The target, a serine/threonine protein kinase from a Caudoviricetes phage: MRKLIGKGTFTKAYQISETEVEIVSICPAKECYALFSQGNTFAPVIEKIDYREDGFSVYNMPLYPKVTAPKKQLNAKAYAIYSELRKISCQYNMSYNSFVEAVEALNLSEDDKEQIIDIASDVANAIDCDDMGFEISPRNITTDDNGNLIMLDCFFSRKLLRSTRK

The starting design, an 87-residue minibinder: MTAIARMHIERSPLRRGGYKLLVVIEVMPPNGNKWHLVEAHRTDVDAADDDDPAMRRALRDAIALAEELAAEYRAKGYEVEPIEIKQ

Structure prediction before any mutation:
Amino acid sequence: MRKLIGKGTFTKAYQISETEVEIVSICPAKECYALFSQGNTFAPVIEKIDYREDGFSVYNMPLYPKVTAPKKQLNAKAYAIYSELRKISCQYNMSYNSFVEAVEALNLSEDDKEQIIDIASDVANAIDCDDMGFEISPRNITTDDNGNLIMLDCFFSRKLLRSTRK
Amino acid sequence: MTAIARMHIERSPLRRGGYKLLVVIEVMPPNGNKWHLVEAHRTDVDAADDDDPAMRRALRDAIALAEELAAEYRAKGYEVEPIEIKQ
């Protein structure tokens, strides 16, 4: 049974089994994750399974849990990373280069910085370096069975977001 | 209308040196108006700059992969555009 479990301006998410979600979206960040970011420490597992003539794409993804209490649901290392990223979450004029500078200043390992910046690089290439924004909060993260941090929807197009709010 | 595939090779610098080199494949459905990303193949290259012999080798290998993929897409019935190497 296909059950709608999430709806945004450009995305619908359907639970199609106990463990799987189908996503229908025109959002370029999902394509980026499916094609460029697989294997990255902080990226969700997501596979592009179809494309449509109307510009929408169809993806498969595991059913990830909602995060309502990051301190309790993330493991200690993941929560520390989340907490560091929260420090830069509200910077609205953040381009890719500004994001890189901000991440470099955080108290994160070099490996974690590299993984985070690698995702941002992929998104900036797909969207535009000057148009990328970043926000991290419980609504746009998830976790896995080990309590690791997964950034589901933390990067976005600032122009697209502004157009939908007007 | 025939589905169209296009392929390009990109490189961009990595945080701690070197480059990521991508072979990217996009398709346009027969009546579509948008390119869809369908494949991306990444190689990290330990090169100081674009003139490094390691970069030249990696680019030759990427071109060979793109030609092989172009042949595969033609066999599937796609019209394939010439391979583009991005600057």

The site combines an acidic helical stretch of the target (E104 to D122), a neighbouring helix bearing F36, and a hairpin around Y51. All structures and binding outcomes here are computed, not measured. Each trial changes the binder and is compared with the working design, the best so far.

Trial 1. Binder R42, on strand 3, forms a salt bridge with target D118. Is the R42Q variant predicted to bind more strongly?

Prediction: No, it appears to bind more weakly. The model cannot place it reliably, so its contacts are unknown. Losing the charge pair may contribute.

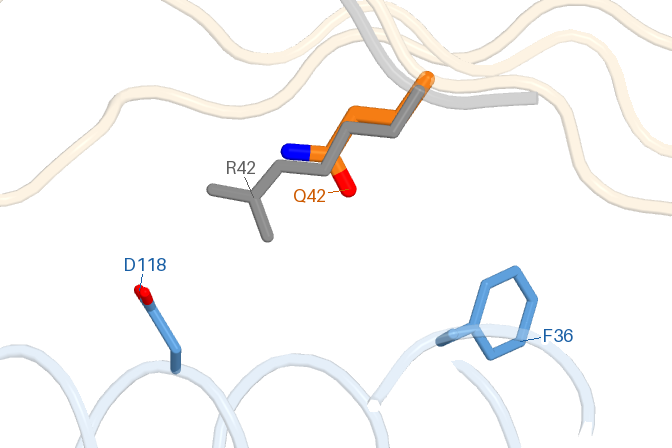
R42Q near target F36 and D118, with the old side chain gray, the new one orange and target residues blue. Only one of the repeated predictions is pictured each time, with dashes for its possible hydrogen bonds; a bond that most other predictions lack is treated as absent in the text.

Trial 2. On strand 2, binder K20 pairs with target D118 and D122 and hydrogen-bonds to S121. Loop residue K34 hydrogen-bonds to the backbone of target G55. In the model, does K20A+K34M tighten or loosen the complex?

Prediction: It loosens it greatly, leaving no trustworthy pose. Neither replacement can make lysine's polar contacts, a plausible cause, though their effects cannot be separated.

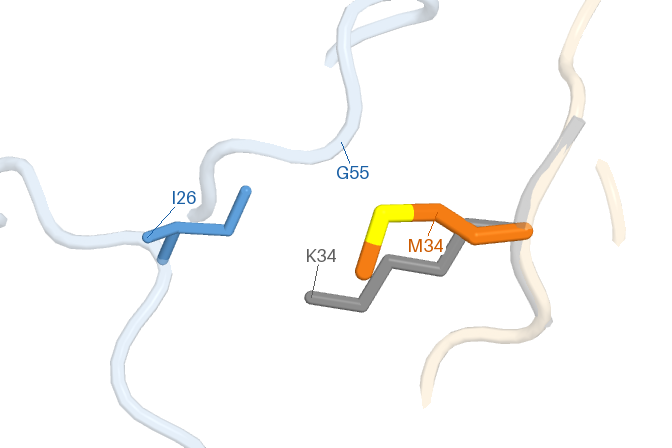
K34M near target I26 and G55, with the variant overlaid on the earlier pose.

Trial 3. Binder loop residue R16 rests on target E110 and pairs with D111. Does R16L damage the modelled interface?

Prediction: No, binding likely holds, but the working design keeps R16. Leucine lies against target E110 and E114, and this packing may offset the lost salt bridge.

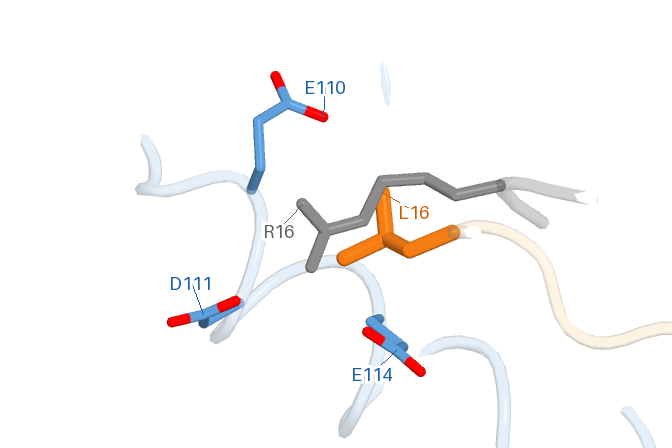
R16L beside target E110, D111 and E114.

Trial 4. Binder K34 touches only target G55. Is K34R predicted to bind more strongly?

Prediction: Yes, it appears to, and it becomes the working design. Arginine keeps the G55 contacts and adds a salt bridge to target E31 and a hydrogen bond to S57. Its broad, branched tip probably links enough partners to outweigh the nearby positive charge of target K48.

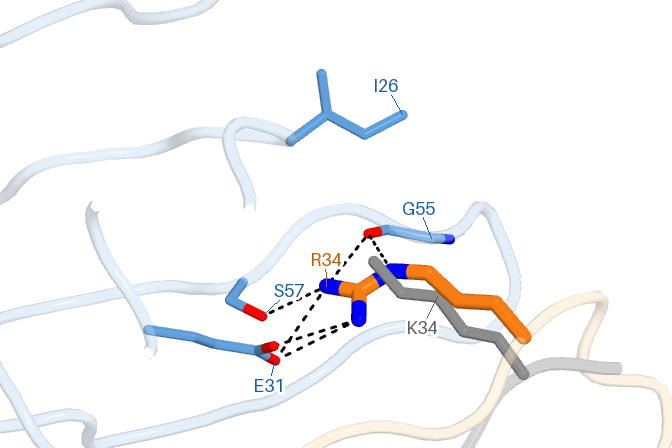
K34R among target I26, E31, G55 and S57.

Trial 5. Binder loop residue R15 pairs with target E104 and E110 and lies against K113 and E114, while R34 links target E31, G55 and S57. Does R15T+R34Q tighten or loosen the modelled complex?

Prediction: It loosens it. Threonine only grazes target I117, glutamine turns to target E53, and binder K20 loses its bonds to D118 and S121. Both replacements may be too short to keep the old partners.

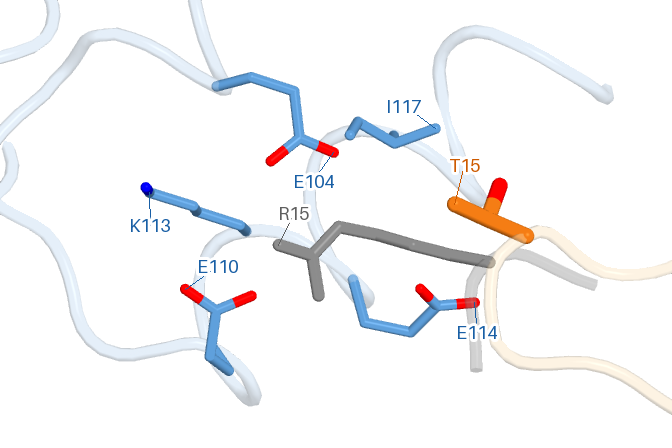
R15T with target E104, E110, K113, E114 and I117.

Trial 6. Binder R42 still pairs with target D118. Does R42Y harm the predicted interface?

Prediction: Yes, binding likely suffers. Tyrosine leans on target F36 and hydrogen-bonds to its backbone, but D118 loses its salt bridges to both binder R42 and K20, and binder R16 lets go of D111. Aromatic packing seems a poor trade for these.

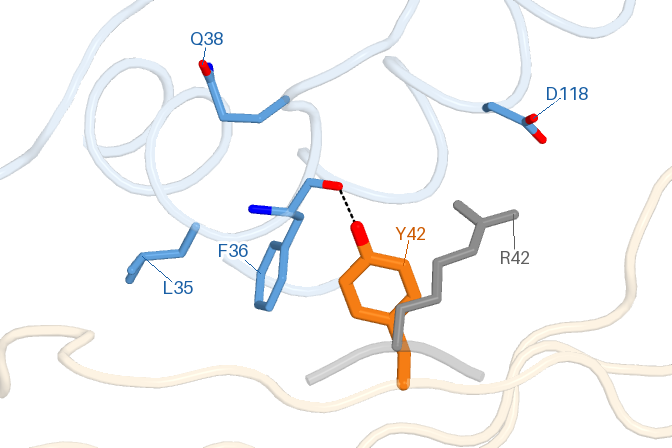
R42Y near target L35, F36, Q38 and D118.

Trial 7. Binder P29, in a loop, sits against target Y51 and E53, and R42 pairs with D118. Is P29A+R42K expected to bind more strongly?

Prediction: No, it appears to bind much more weakly. Lysine keeps the D118 bridge, while alanine makes no lasting contact and binder Y78 loses its hydrogen bond to target Y51. Proline's packing and rigidity may matter, or position 42 may need more than charge.

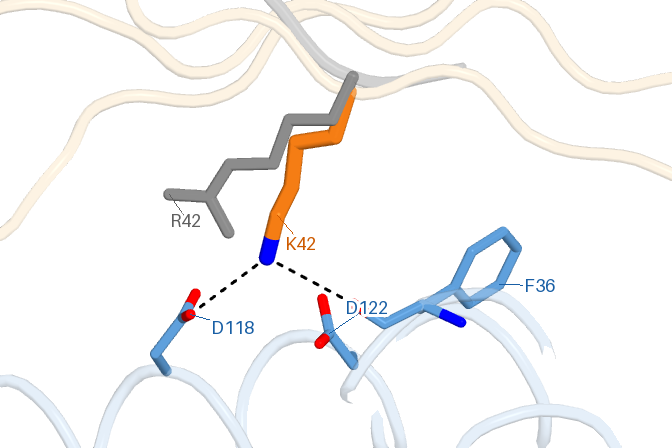
R42K near target F36, D118 and D122.

Trial 8. Binder R15 pairs with target E104 and E110 but sits near the like-charged K113. On strand 3, L37 packs against target E31 and F36. In the model, does R15Y+L37I tighten or loosen the complex?

Prediction: It tightens it, and both changes enter the working design. Tyrosine spreads across target E104, K113, E114 and I117 and hydrogen-bonds to E110. Isoleucine keeps the backbone hydrogen bonds and also reaches target L35. Broader packing and relief from repulsion could both help, but neither change is tested alone.

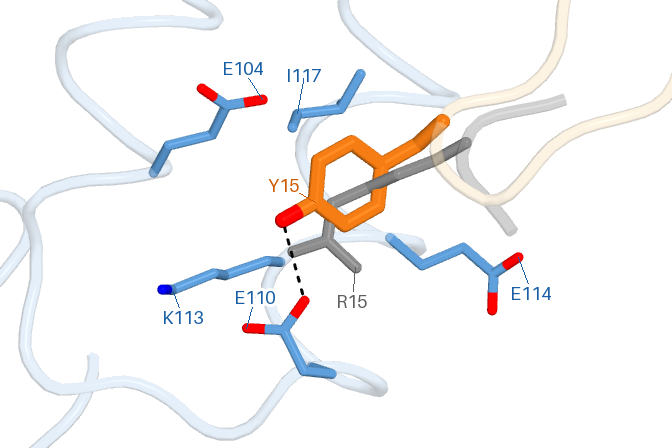
R15Y against target E104, E110, K113, E114 and I117.

Trial 9. Binder R16 now pairs with target D111 and E114, while loop residue N31 just brushes target E53. Does R16E+N31E damage the modelled interface?

Prediction: Yes, binding likely suffers badly. Binder E16 faces the acidic E110, D111 and E114, and the other new glutamate approaches target E53. Since neutral leucine is tolerated at 16, repulsion is a likelier cause than lost salt bridges alone.

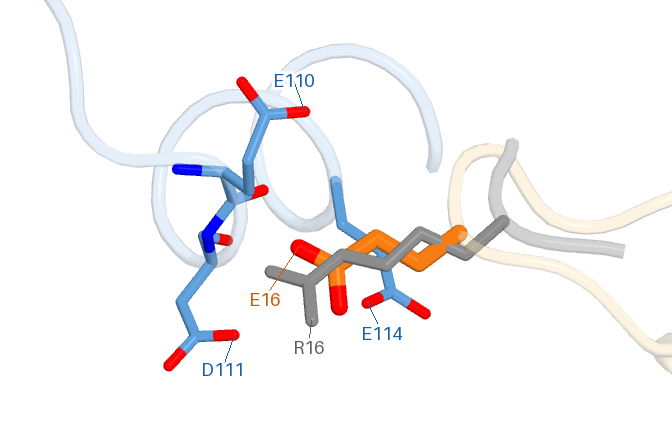
R16E facing target E110, D111 and E114.

Trial 10. Binder K20 bonds to target D118, S121 and D122, and V27, on strand 2, touches target Y51. Is K20R+V27I predicted to bind more strongly?

Prediction: No, it appears to bind more weakly. Arginine keeps both salt bridges and the S121 bond, though not the one to D118's backbone, and isoleucine still meets Y51. The contacts offer no clear explanation.

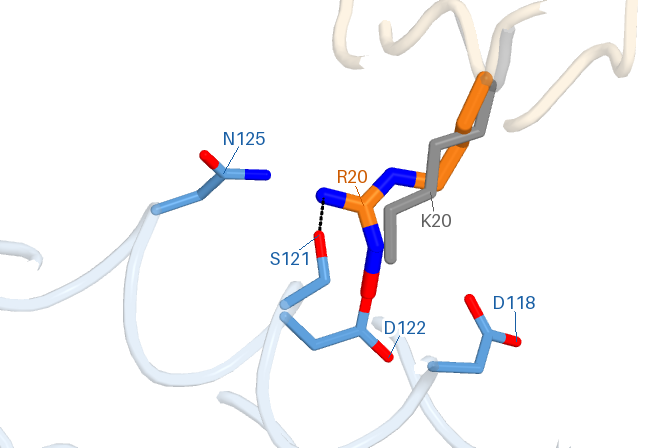
K20R beside target D118, S121, D122 and N125.

Trial 11. Binder H36, on strand 3, lies against target Y51 and G55 and hydrogen-bonds to S57 and the R52 backbone. Does H36E tighten or loosen the computed complex?

Prediction: It loosens it markedly. Glutamate pairs with target K48, but loses both hydrogen bonds and brings negative charge near target E31. The hairpin seems better served by a ring that both packs and hydrogen-bonds.

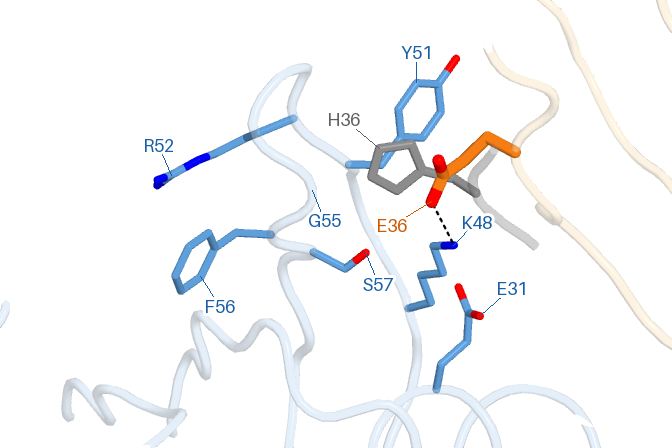
H36E among target E31, K48, Y51, R52, G55, F56 and S57.

Trial 12. Binder V24, on strand 2, touches target F36, and R34 bonds to target E31, G55 and S57. Does V24F+R34L harm the predicted interface?

Prediction: Yes, binding likely suffers. Phenylalanine finds no additional partner, leucine merely rests on G55, and binder N33 loses its hydrogen bonds to the hairpin. The lost polar network is a reasonable suspect, though V24F may contribute.

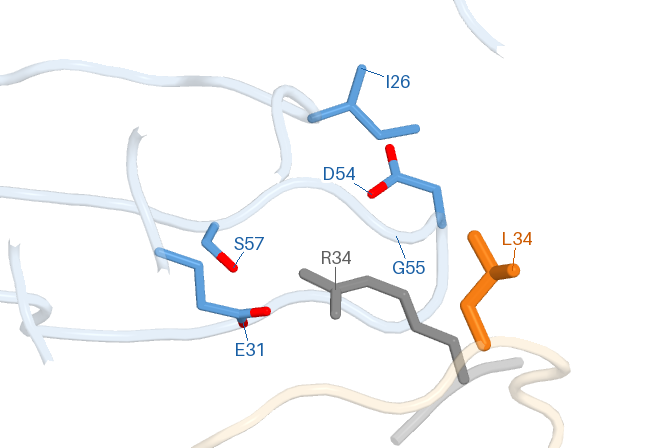
R34L near target I26, E31, D54, G55 and S57.

Trial 13. Binder E10, on strand 1, has no consistent target contact, and L22, on strand 2, touches target F36. Is E10W+L22R expected to bind more strongly?

Prediction: Yes, it appears to, and both changes are carried forward. Tryptophan covers target F36, N125 and A126. Arginine stays against F36, hydrogen-bonds to its backbone and pairs with target D122. Binder K86 also reaches the N125 backbone. Together the changes seem to suit a spot where aromatic surface adjoins an acid.

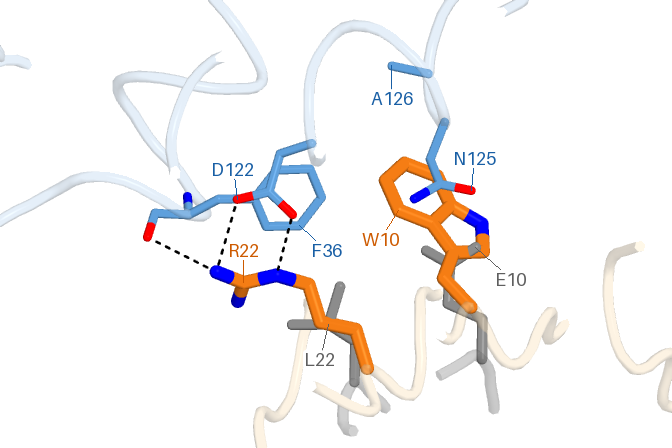
E10W+L22R with target F36, D122, N125 and A126.

Trial 14. Binder Y15 spans the target helices from E104 to I117, and P29 rests on target Y51 and E53. In the model, does Y15N+P29R tighten or loosen the complex?

Prediction: It loosens it greatly. Arginine gains a salt bridge to target D50 and packs along the hairpin, but asparagine touches only target E114. Losing the ring's coverage, proline's rigidity or both could be responsible.

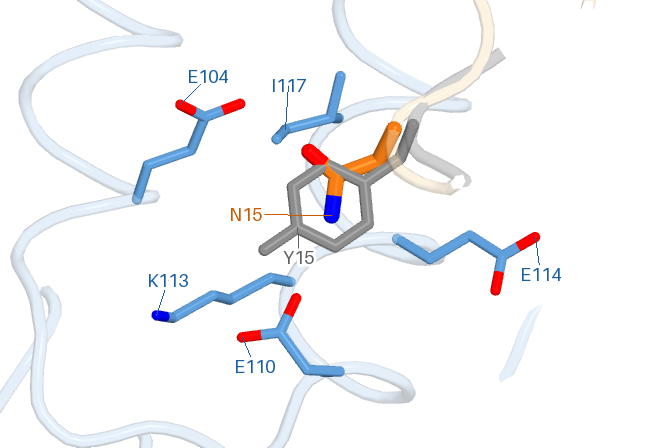
Y15N near target E104, E110, K113, E114 and I117.

Trial 15. Binder S12, on strand 1, hydrogen-bonds to target N125. Does S12V damage the modelled interface?

Prediction: No, binding likely holds, and serine stays. Valine only skims target S121 and N125, suggesting that the hydrogen bond contributes little.

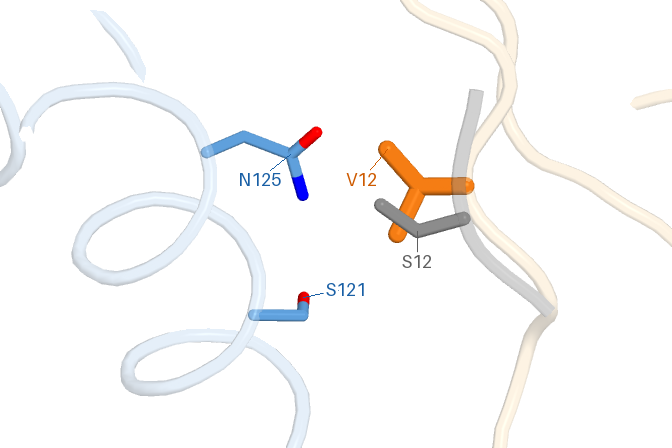
S12V beside target S121 and N125.

Trial 16. Binder N31 makes only glancing contact with target E53. Is N31D predicted to bind more strongly?

Prediction: No, it appears comparable, and asparagine stays. Aspartate is just as loosely engaged. This tolerance of an acid points toward R16E as the main problem in trial 9, although glutamate reaches farther than aspartate.

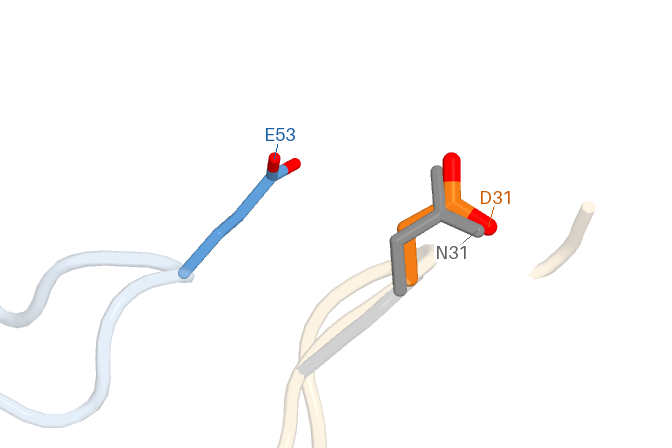
N31D near target E53.

The best design overall comes from trial 13. It carries E10W+R15Y+L22R+K34R+L37I and is predicted to bind far better than the start, with a confidently modelled interface.

Its sequence: MTAIARMHIWRSPLYRGGYKLRVVIEVMPPNGNRWHIVEAHRTDVDAADDDDPAMRRALRDAIALAEELAAEYRAKGYEVEPIEIKQ

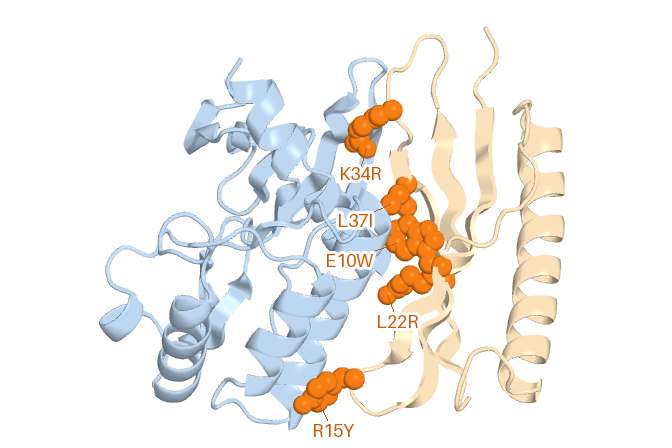
The final complex, with the target pale blue, the binder pale orange and side chains that differ from the start as orange spheres.

Along the target's acidic helices, the predictions favor positive side chains: binder K20, R22 and R42 facing D118 and D122, and R16 facing D111 and E114, though leucine also serves at 16. They favor large aromatics at binder 10 and 15, the first over target F36, with V24 and I37 also packing on that ring. At the hairpin, they favor binder P29 and H36 against target Y51, and R34 linking target E31, G55 and S57. The support is clearest at 34, 36 and 42, where single changes shift the outcome, while 12 and 31 appear tolerant.

The predictions argue against acids at binder 16 or 36, small side chains at 15, and uncharged ones at 34 or 42. Even swaps between lysine and arginine call for care, since keeping a salt bridge does not guarantee keeping the predicted binding.